# Mutational analysis of an antibody Fv against a stress-response A/B barrel protein

The target was a bacterial stress-response A/B barrel domain-containing protein.

Target sequence: MVRHVVMWRLKEDAGGKGRKEYAAMLAGELEGLGGLIPGILSIQAGVDHGCPGEGFDLVLVSDFPDWDALEAYQLHPEHERVRALVAGAAASRAVVDYQIS

Starting Fv, with VH and VL each numbered sequentially: VH: DVQLQESGPSLVKPSQTLSLTCSVTGDSISRGIWSWIRKFPGNRLEYMGYVYKGGYTYYNPSLKSRISITRDTSKNQYYLDLNSVTTEDTATYYCANGTLDYWGQGTLVTVSA VL: DIVLTQSPATLSVTPGNSVSLSCRASQSVIRYLHWYQQKSHESPRLLIKFASYLMSGIPSRFSGSGSGTDFTLSINSVETEDFGMYFCQQDDEAPPTFGGGTKLEIK

Backbone model:
Amino acid sequence: MVRHVVMWRLKEDAGGKGRKEYAAMLAGELEGLGGLIPGILSIQAGVDHGCPGEGFDLVLVSDFPDWDALEAYQLHPEHERVRALVAGAAASRAVVDYQIS
Amino acid sequence: DVQLQESGPSLVKPSQTLSLTCSVTGDSISRGIWSWIRKFPGNRLEYMGYVYKGGYTYYNPSLKSRISITRDTSKNQYYLDLNSVTTEDTATYYCANGTLDYWGQGTLVTVSA
Amino acid sequence: DIVLTQSPATLSVTPGNSVSLSCRASQSVIRYLHWYQQKSHESPRLLIKFASYLMSGIPSRFSGSGSGTDFTLSINSVETEDFGMYFCQQDDEAPPTFGGGTKLEIK
Repeated sequence: MVRHVVMWRLKEDAGGKGRKEYAAMLAGELEGLGGLIPGILSIQAGVDHGCPGEGFDLVLVSDFPDWDALEAYQLHPEHERVRALVAGAAASRAVVDYQIS
Repeated sequence: DVQLQESGPSLVKPSQTLSLTCSVTGDSISRGIWSWIRKFPGNRLEYMGYVYKGGYTYYNPSLKSRISITRDTSKNQYYLDLNSVTTEDTATYYCANGTLDYWGQGTLVTVSA
Repeated sequence: DIVLTQSPATLSVTPGNSVSLSCRASQSVIRYLHWYQQKSHESPRLLIKFASYLMSGIPSRFSGSGSGTDFTLSINSVETEDFGMYFCQQDDEAPPTFGGGTKLEIK
């Protein structure tokens, strides 16, 4: 089982909207992929609580059966659409992919 | 079988607003991301921006003070407005879907006095 | 913006020979690198997505490889219909950007 974790820091004026509003829209789009793309074991997205300190604004945590399923997910047209939305809003991104039992 | 087609003037004077329409058939523009791209003389391509539902847009920072992309889902059309054009805005303008696998035929717009 | 540098600018080849086209990114784009063909007076045609995924309807003589900053489009046994412009494109970071292109022409 493979876990795919992505975090984004968003631009302050992302997408012509406020950063928190855009993060909430993106979180909904990311979680919606669970109903659109086969082969996802679990998918959750969260908007940062906004506590003091340096941090990211948006997180994705997703699980896949294997590395091939993760690759198929990344190639899916619905994933490409959501990636374009996130790329338009993101100032930075961090990714960790790892195998879990 | 998604088809996109650009329409609008082929000649625009400097300082005016360039306005183009993309008509889409075979899919609804109420879903997805809808893009504008331009190709300058000399084969340089530039991604201009997109429109999405809910008033969400992305504009290339190189254009953001001059560009507006809007849509009309009742007509299944989306639009490009580029303000304050100069001769450097002479290009072939394409509309395309969000994954950039369906492109219109392109329309040449010349900016000349 | 991420700069994509394509080389060579022009590649002359006799039909039947194989060629490789290079695209180098100014920073890692992971595998978010795509290849397009554009013939005279036509719209760009998507050949390869995600560095190596061959699009439906594209001949199997086309292939893509690479990750990070260095990417290659390979054409085995070039055919006369393959001559034209080839562009790489990244969408890892906004704005999406294109390479300057490689012109594939008959020798």

Every structure and binding outcome described here came from prediction, and none from measurement.

## 1. VH Ile33

The first round put leucine in place of VH Ile33, in CDR-H1, and the predicted effect on affinity was beneficial. Both side chains lay against Arg81, Ala84 and Leu85 on a target helix, so the contacts alone did not explain the gain. Leucine branches one carbon further from the backbone and may have fitted this largely nonpolar patch more comfortably. The variant became the parent sequence.

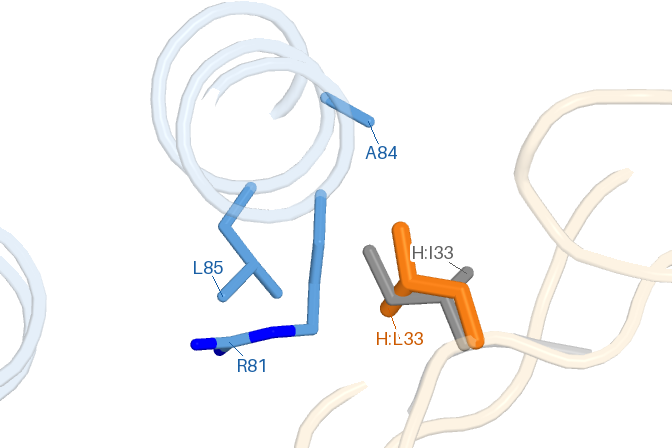
Leucine in place of VH Ile33, with the old side chain in gray, the new one in orange, and target Arg81, Ala84 and Leu85 in blue. Dashes in these pictures mark polar contacts in a single prediction; the description keeps to bonds found in a majority of the models.

## 2. VH Tyr50

Alanine in place of VH Tyr50, in CDR-H2, was predicted to be strongly unfavorable for binding. The tyrosine had rested on target Ala84 and Leu85 and formed a hydrogen bond to the Ala84 backbone. The variant could not be placed reliably on the target, plausibly because a methyl group could neither fill that space nor supply the bond. Tyr50 was retained.

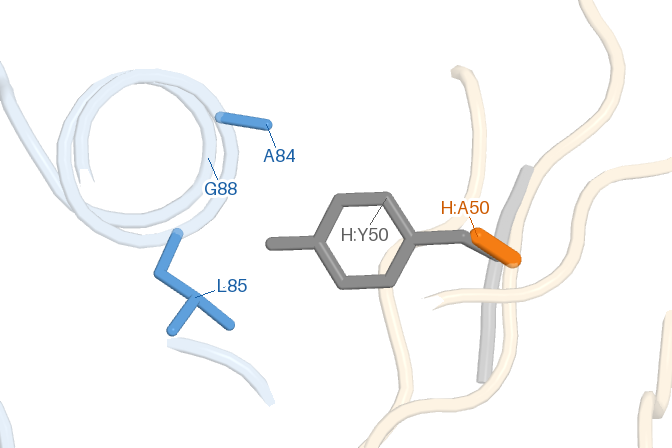
Alanine in place of VH Tyr50, laid onto the earlier design's pose beside target Ala84, Leu85 and Gly88.

## 3. VH Tyr58

Arginine in place of VH Tyr58, also in CDR-H2, was expected to hurt binding severely. The aromatic ring had covered target Gly88, and no dependable complex was obtained without it. Glycine leaves the helix backbone exposed, which suits a flat ring and probably offered little to a flexible, charged side chain. The mutation was discarded.

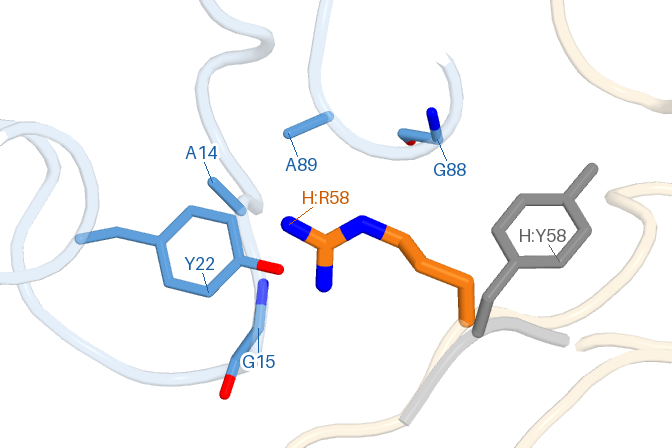
Arginine in place of VH Tyr58, near target Ala14, Gly15, Tyr22, Gly88 and Ala89.

## 4. VH Thr99

With aspartate in place of VH Thr99, in CDR-H3, the binder was predicted to grip the target far more loosely than the parent sequence did. Threonine had sat against target Glu80, whereas the variant's binding mode was uncertain. Repulsion between neighboring carboxylates was a likely cause, and threonine stayed.

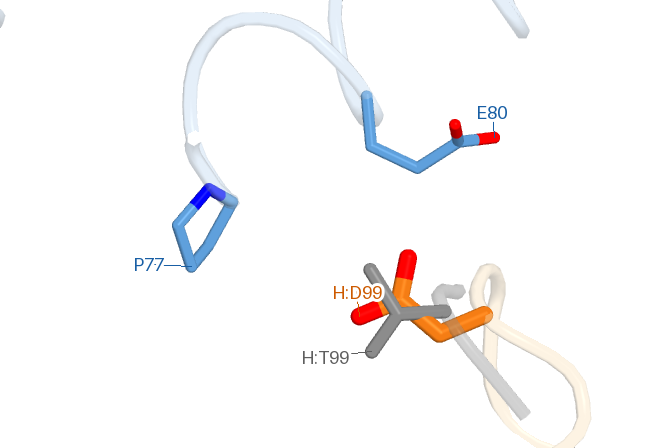
Aspartate in place of VH Thr99, near target Pro77 and Glu80.

## 5. VH Gly32

The computed effect on affinity of aspartate in place of VH Gly32, in CDR-H1, was beneficial. Both residues only grazed target Arg81, and VH Tyr50 lost its contact with target Ala84, so the contacts gave no clear reason for the improvement. A negative charge near the arginine may have helped at a distance, although no salt bridge appeared. Asp32 joined Leu33 in the parent sequence.

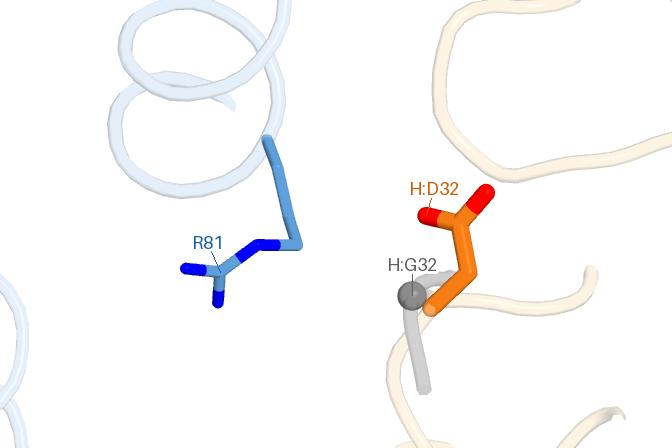
Aspartate in place of VH Gly32, beside target Arg81.

## 6. VL Ile30

Glutamate in place of VL Ile30, in CDR-L1, was predicted to be neutral for binding. Isoleucine had scarcely reached Arg93, on a target strand, whereas glutamate formed a salt bridge with it. Exposed ion pairs often do little more than repay the cost of shedding water, which may explain why the new contact brought no advantage. The mutation was not adopted.

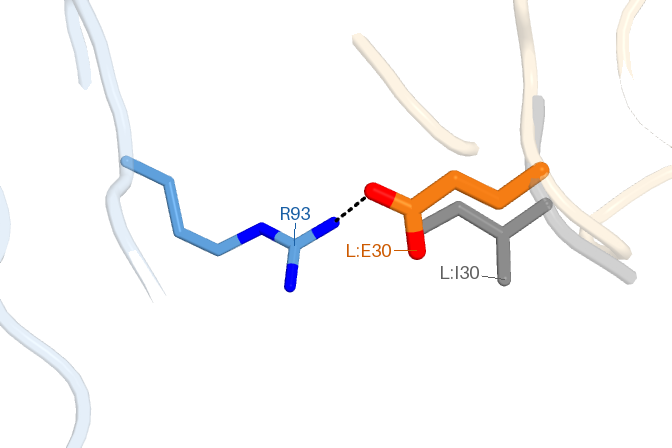
Glutamate in place of VL Ile30, beside target Arg93.

## 7. VH Asp32 and Tyr50

Valine in place of VH Asp32, together with leucine in place of VH Tyr50, was expected to hurt binding greatly. In the parent sequence, Asp32 lay at the edge of target Arg81, while Tyr50 now contacted target Leu85 and hydrogen-bonded to its backbone. The variant yielded no trustworthy arrangement. The loss could not be assigned to either mutation, although it agreed with round 2 in suggesting that an aliphatic residue was a poor substitute for Tyr50. Neither was kept.

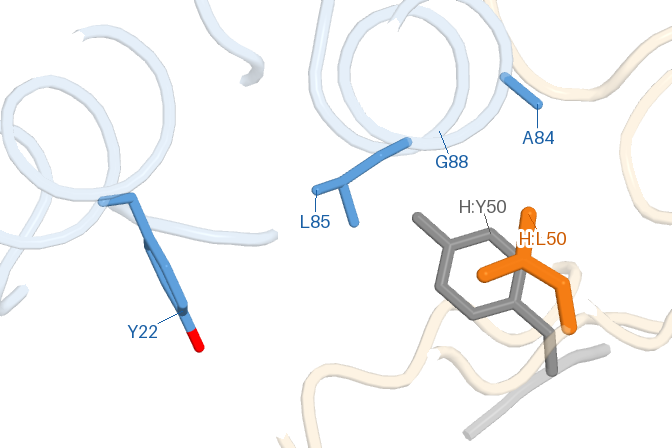
Leucine in place of VH Tyr50, near target Tyr22, Ala84, Leu85 and Gly88.

## 8. VH Arg31 and Gly54

With histidine in place of VH Arg31 and serine in place of VH Gly54, the modelled grip on the target was much looser. Arg31, in CDR-H1, had paired with target Glu78 while lying close to the like charge of target Arg81. Gly54, in CDR-H2, had used its backbone to hydrogen-bond to Lys17 in a target loop. The variant's position on the target was unresolved. Serine may have disturbed a turn that needed glycine's flexibility, but the mutations were not tested separately, and both were dropped.

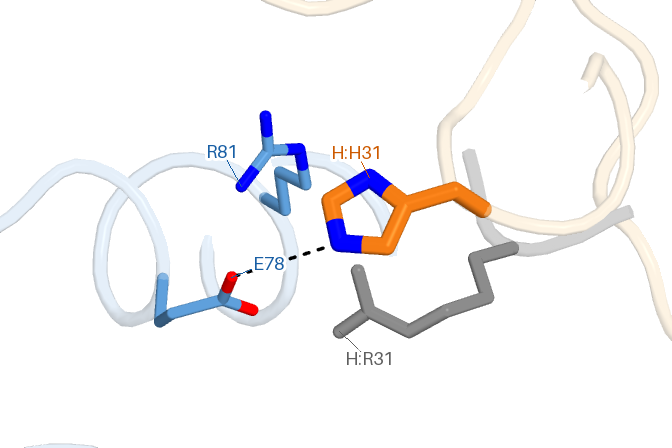
Histidine in place of VH Arg31, near target Glu78 and Arg81.

## 9. VH Leu33 and VL Asp91

Aspartate in place of VH Leu33, combined with glycine in place of VL Asp91, had a strongly detrimental predicted effect on affinity. Asp33 still met target Arg81 but gave up the leucine's contact with Leu85. In CDR-L3, Asp91 had held target Arg83 through a salt bridge and a backbone hydrogen bond, whereas glycine merely brushed it. VL Asp92 picked up a salt bridge to Arg83, evidently without compensating. Either the nonpolar or the polar loss could have been responsible, and the parent sequence stood.

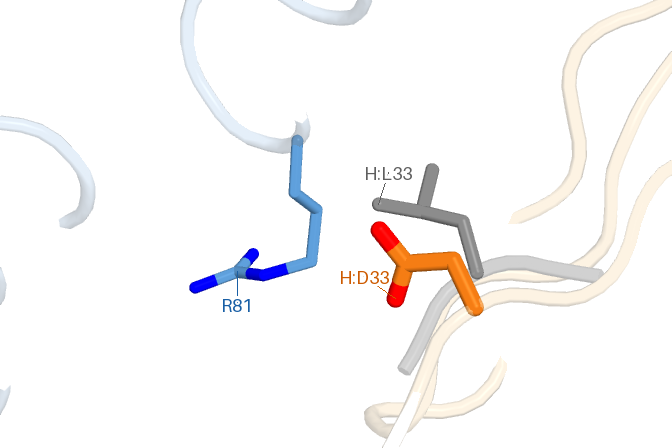
Aspartate in place of VH Leu33 beside target Arg81, with the old binder laid onto the new pose.

## 10. VH Gly55 and Tyr56

Isoleucine in place of VH Gly55, with phenylalanine in place of VH Tyr56, was computed to be unfavorable for binding. Position 55 remained marginal to target Gly15 and Lys17. Phe56 preserved the tyrosine's contacts with target Tyr22 and Met25 but not Lys17, and VH Gly54 lost its hydrogen bond to that lysine. Salt bridges appeared between VH Lys53 and target Glu29 and between VL Asp92 and target Arg83. The release of Lys17 by CDR-H2 may have outweighed them, and neither mutation was retained.

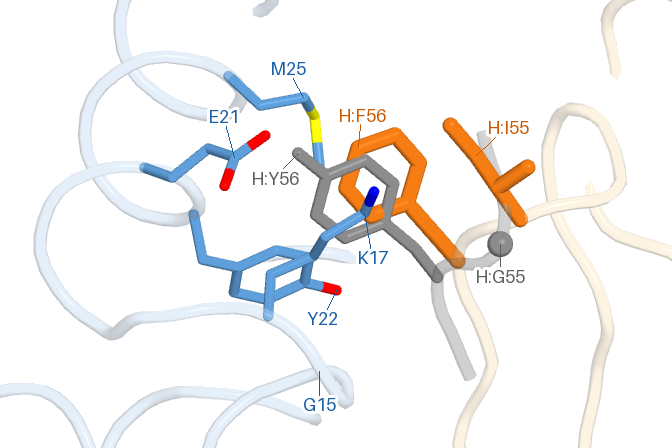
Phenylalanine in place of VH Tyr56 and isoleucine in place of VH Gly55, near target Gly15, Lys17, Glu21, Tyr22 and Met25.

## 11. VH Thr57

Valine in place of VH Thr57, in CDR-H2, was expected to leave binding essentially unchanged. These similarly shaped residues both made only glancing contact with target Gly15 and Tyr22, suggesting that the threonine hydroxyl contributed little. The parent sequence kept threonine.

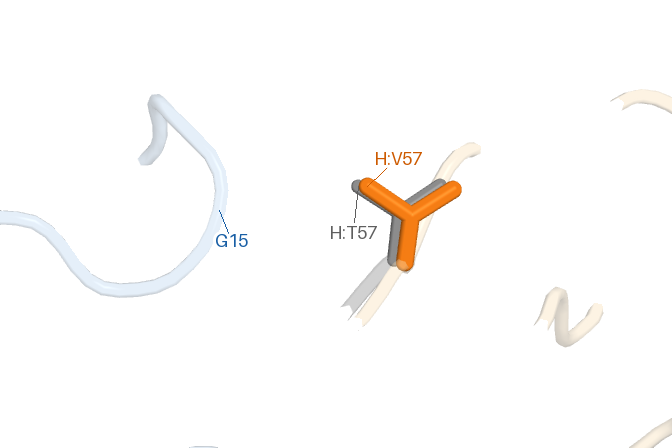
Valine in place of VH Thr57, beside target Gly15.

## 12. VH Arg31 and Tyr56

With asparagine in place of VH Arg31 and tryptophan in place of VH Tyr56, the binder was predicted to hold the target more tightly than the parent sequence did. Asn31 gave up the salt bridge to target Glu78 but removed a positive charge from beside target Arg81, which it only skimmed. Trp56 maintained the contacts with target Lys17, Tyr22 and Met25 and extended to Glu21. Broader aromatic coverage and reduced repulsion were both plausible contributors, though their shares could not be separated. Both mutations were carried forward.

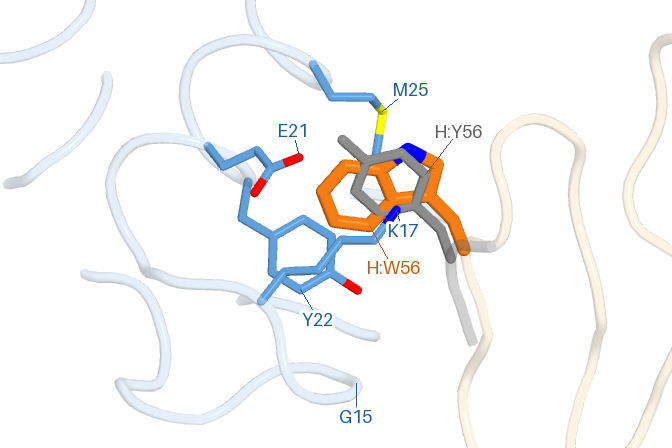
Tryptophan in place of VH Tyr56, near target Gly15, Lys17, Glu21, Tyr22 and Met25.

## 13. VH Tyr52 and VL Tyr32

The predicted effect on affinity of leucine in place of VH Tyr52, with histidine in place of VL Tyr32, was markedly detrimental. Tyr52, in CDR-H2, had hydrogen-bonded to target Glu29 and Arg81 while resting on Glu29 and Leu85. Tyr32, in CDR-L1, had lain against target Arg83. No convincing complex emerged for the variant. Leucine lacks a hydroxyl and histidine offers a smaller ring, so either could have weakened the interface. Both tyrosines stayed.

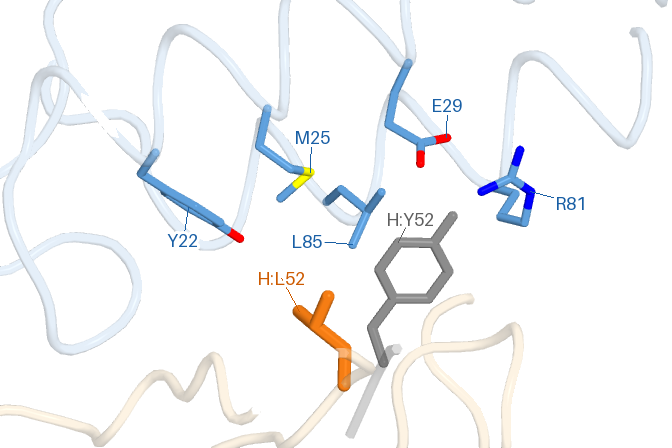
Leucine in place of VH Tyr52, near target Tyr22, Met25, Glu29, Arg81 and Leu85.

## 14. VH Tyr52

Aspartate in place of VH Tyr52 alone was predicted to be highly unfavorable for binding. It still touched target Leu85 but lost the hydrogen bonds to Glu29 and Arg81. VH Lys53 came close to the like charge of target Arg81, and VH Gly54 lost its bond to target Lys17, although VL Asp92 gained a salt bridge with target Arg83. The site appeared to need tyrosine's long reach and neutral hydroxyl, which can serve an acid and a base at once. The mutation was rejected.

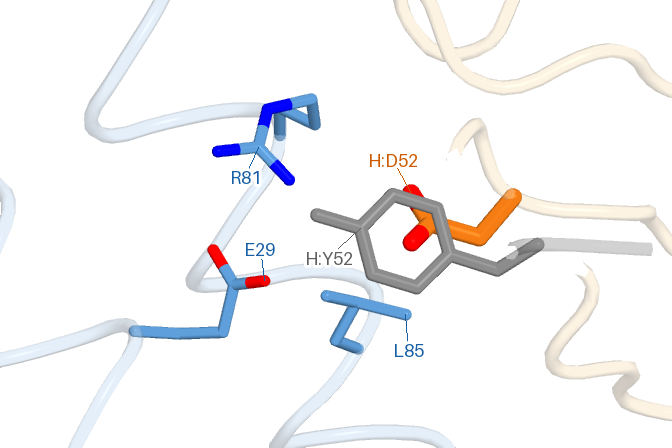
Aspartate in place of VH Tyr52, near target Glu29, Arg81 and Leu85.

## 15. VH Gly55 and VL Arg31

Glutamate in place of VH Gly55, together with glycine in place of VL Arg31, was expected to hurt binding. Gly55 had just reached target Lys17, and Arg31, in CDR-L1, had formed a salt bridge with target Glu71 and a hydrogen bond with Gln74. Neither replacement made a lasting contact. As in round 10, VH Gly54 lost its bond to target Lys17 while VH Lys53 paired with target Glu29. A disturbed CDR-H2 turn, the missing arginine or both could account for the decline, and the pair was set aside.

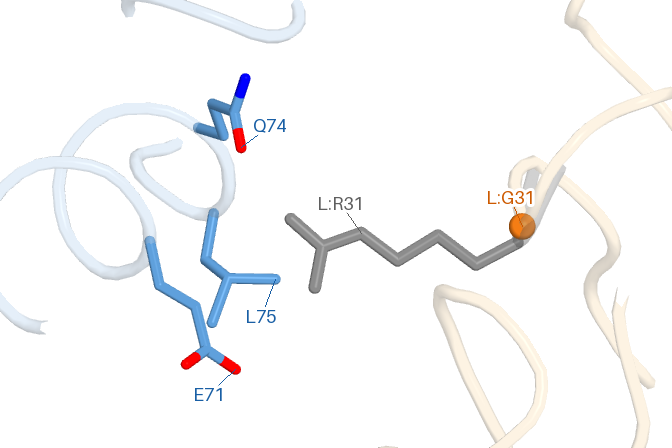
Glycine in place of VL Arg31, near target Glu71, Gln74 and Leu75.

## The resulting design

The best design was that of round 12, which carried Asn31, Asp32, Leu33 and Trp56 in VH and an unchanged VL. Its interface was modelled with confidence, and it was predicted to bind far better than the starting Fv.

Final sequence: VH: DVQLQESGPSLVKPSQTLSLTCSVTGDSISNDLWSWIRKFPGNRLEYMGYVYKGGWTYYNPSLKSRISITRDTSKNQYYLDLNSVTTEDTATYYCANGTLDYWGQGTLVTVSA VL: DIVLTQSPATLSVTPGNSVSLSCRASQSVIRYLHWYQQKSHESPRLLIKFASYLMSGIPSRFSGSGSGTDFTLSINSVETEDFGMYFCQQDDEAPPTFGGGTKLEIK

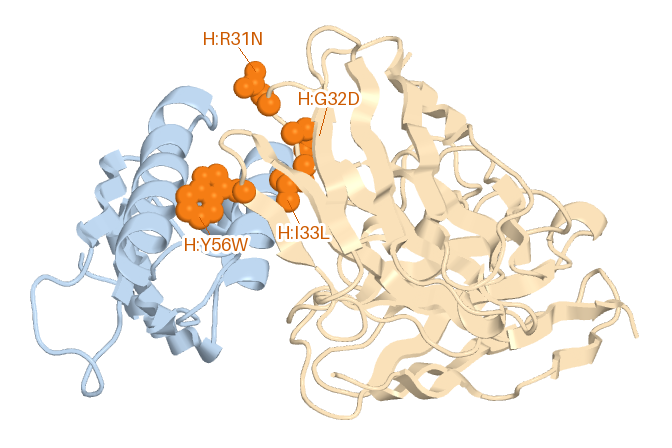
The whole final complex, with the target in pale blue, the binder in pale orange and the side chains that differ from the start as orange spheres.

## What the predictions favored

The predictions favored nonpolar and aromatic coverage of the target helix spanning Glu80 to Gly88. The clearest preferences were leucine at VH 33 and tyrosine at VH 50 around target Leu85, tyrosine at VH 52 linking target Glu29 and Arg81, and tyrosine at VH 58 over target Gly88. Neutral threonine at VH 99 suited target Glu80, and aspartate was preferred to glycine at VH 32.

Evidence from paired mutations was less direct. It supported tryptophan at VH 56 over target Tyr22 and Met25, alongside asparagine at VH 31, and glycines at VH 54 and 55 near target Lys17. In VL, it favored keeping Arg31 against target Glu71 and Gln74, and Tyr32 and Asp91 against target Arg83.

The changes to avoid were smaller or charged replacements for the CDR-H2 tyrosines and an acidic residue beside target Glu80. An added salt bridge at VL 30 and the loss of the hydroxyl at VH 57 made no appreciable predicted difference.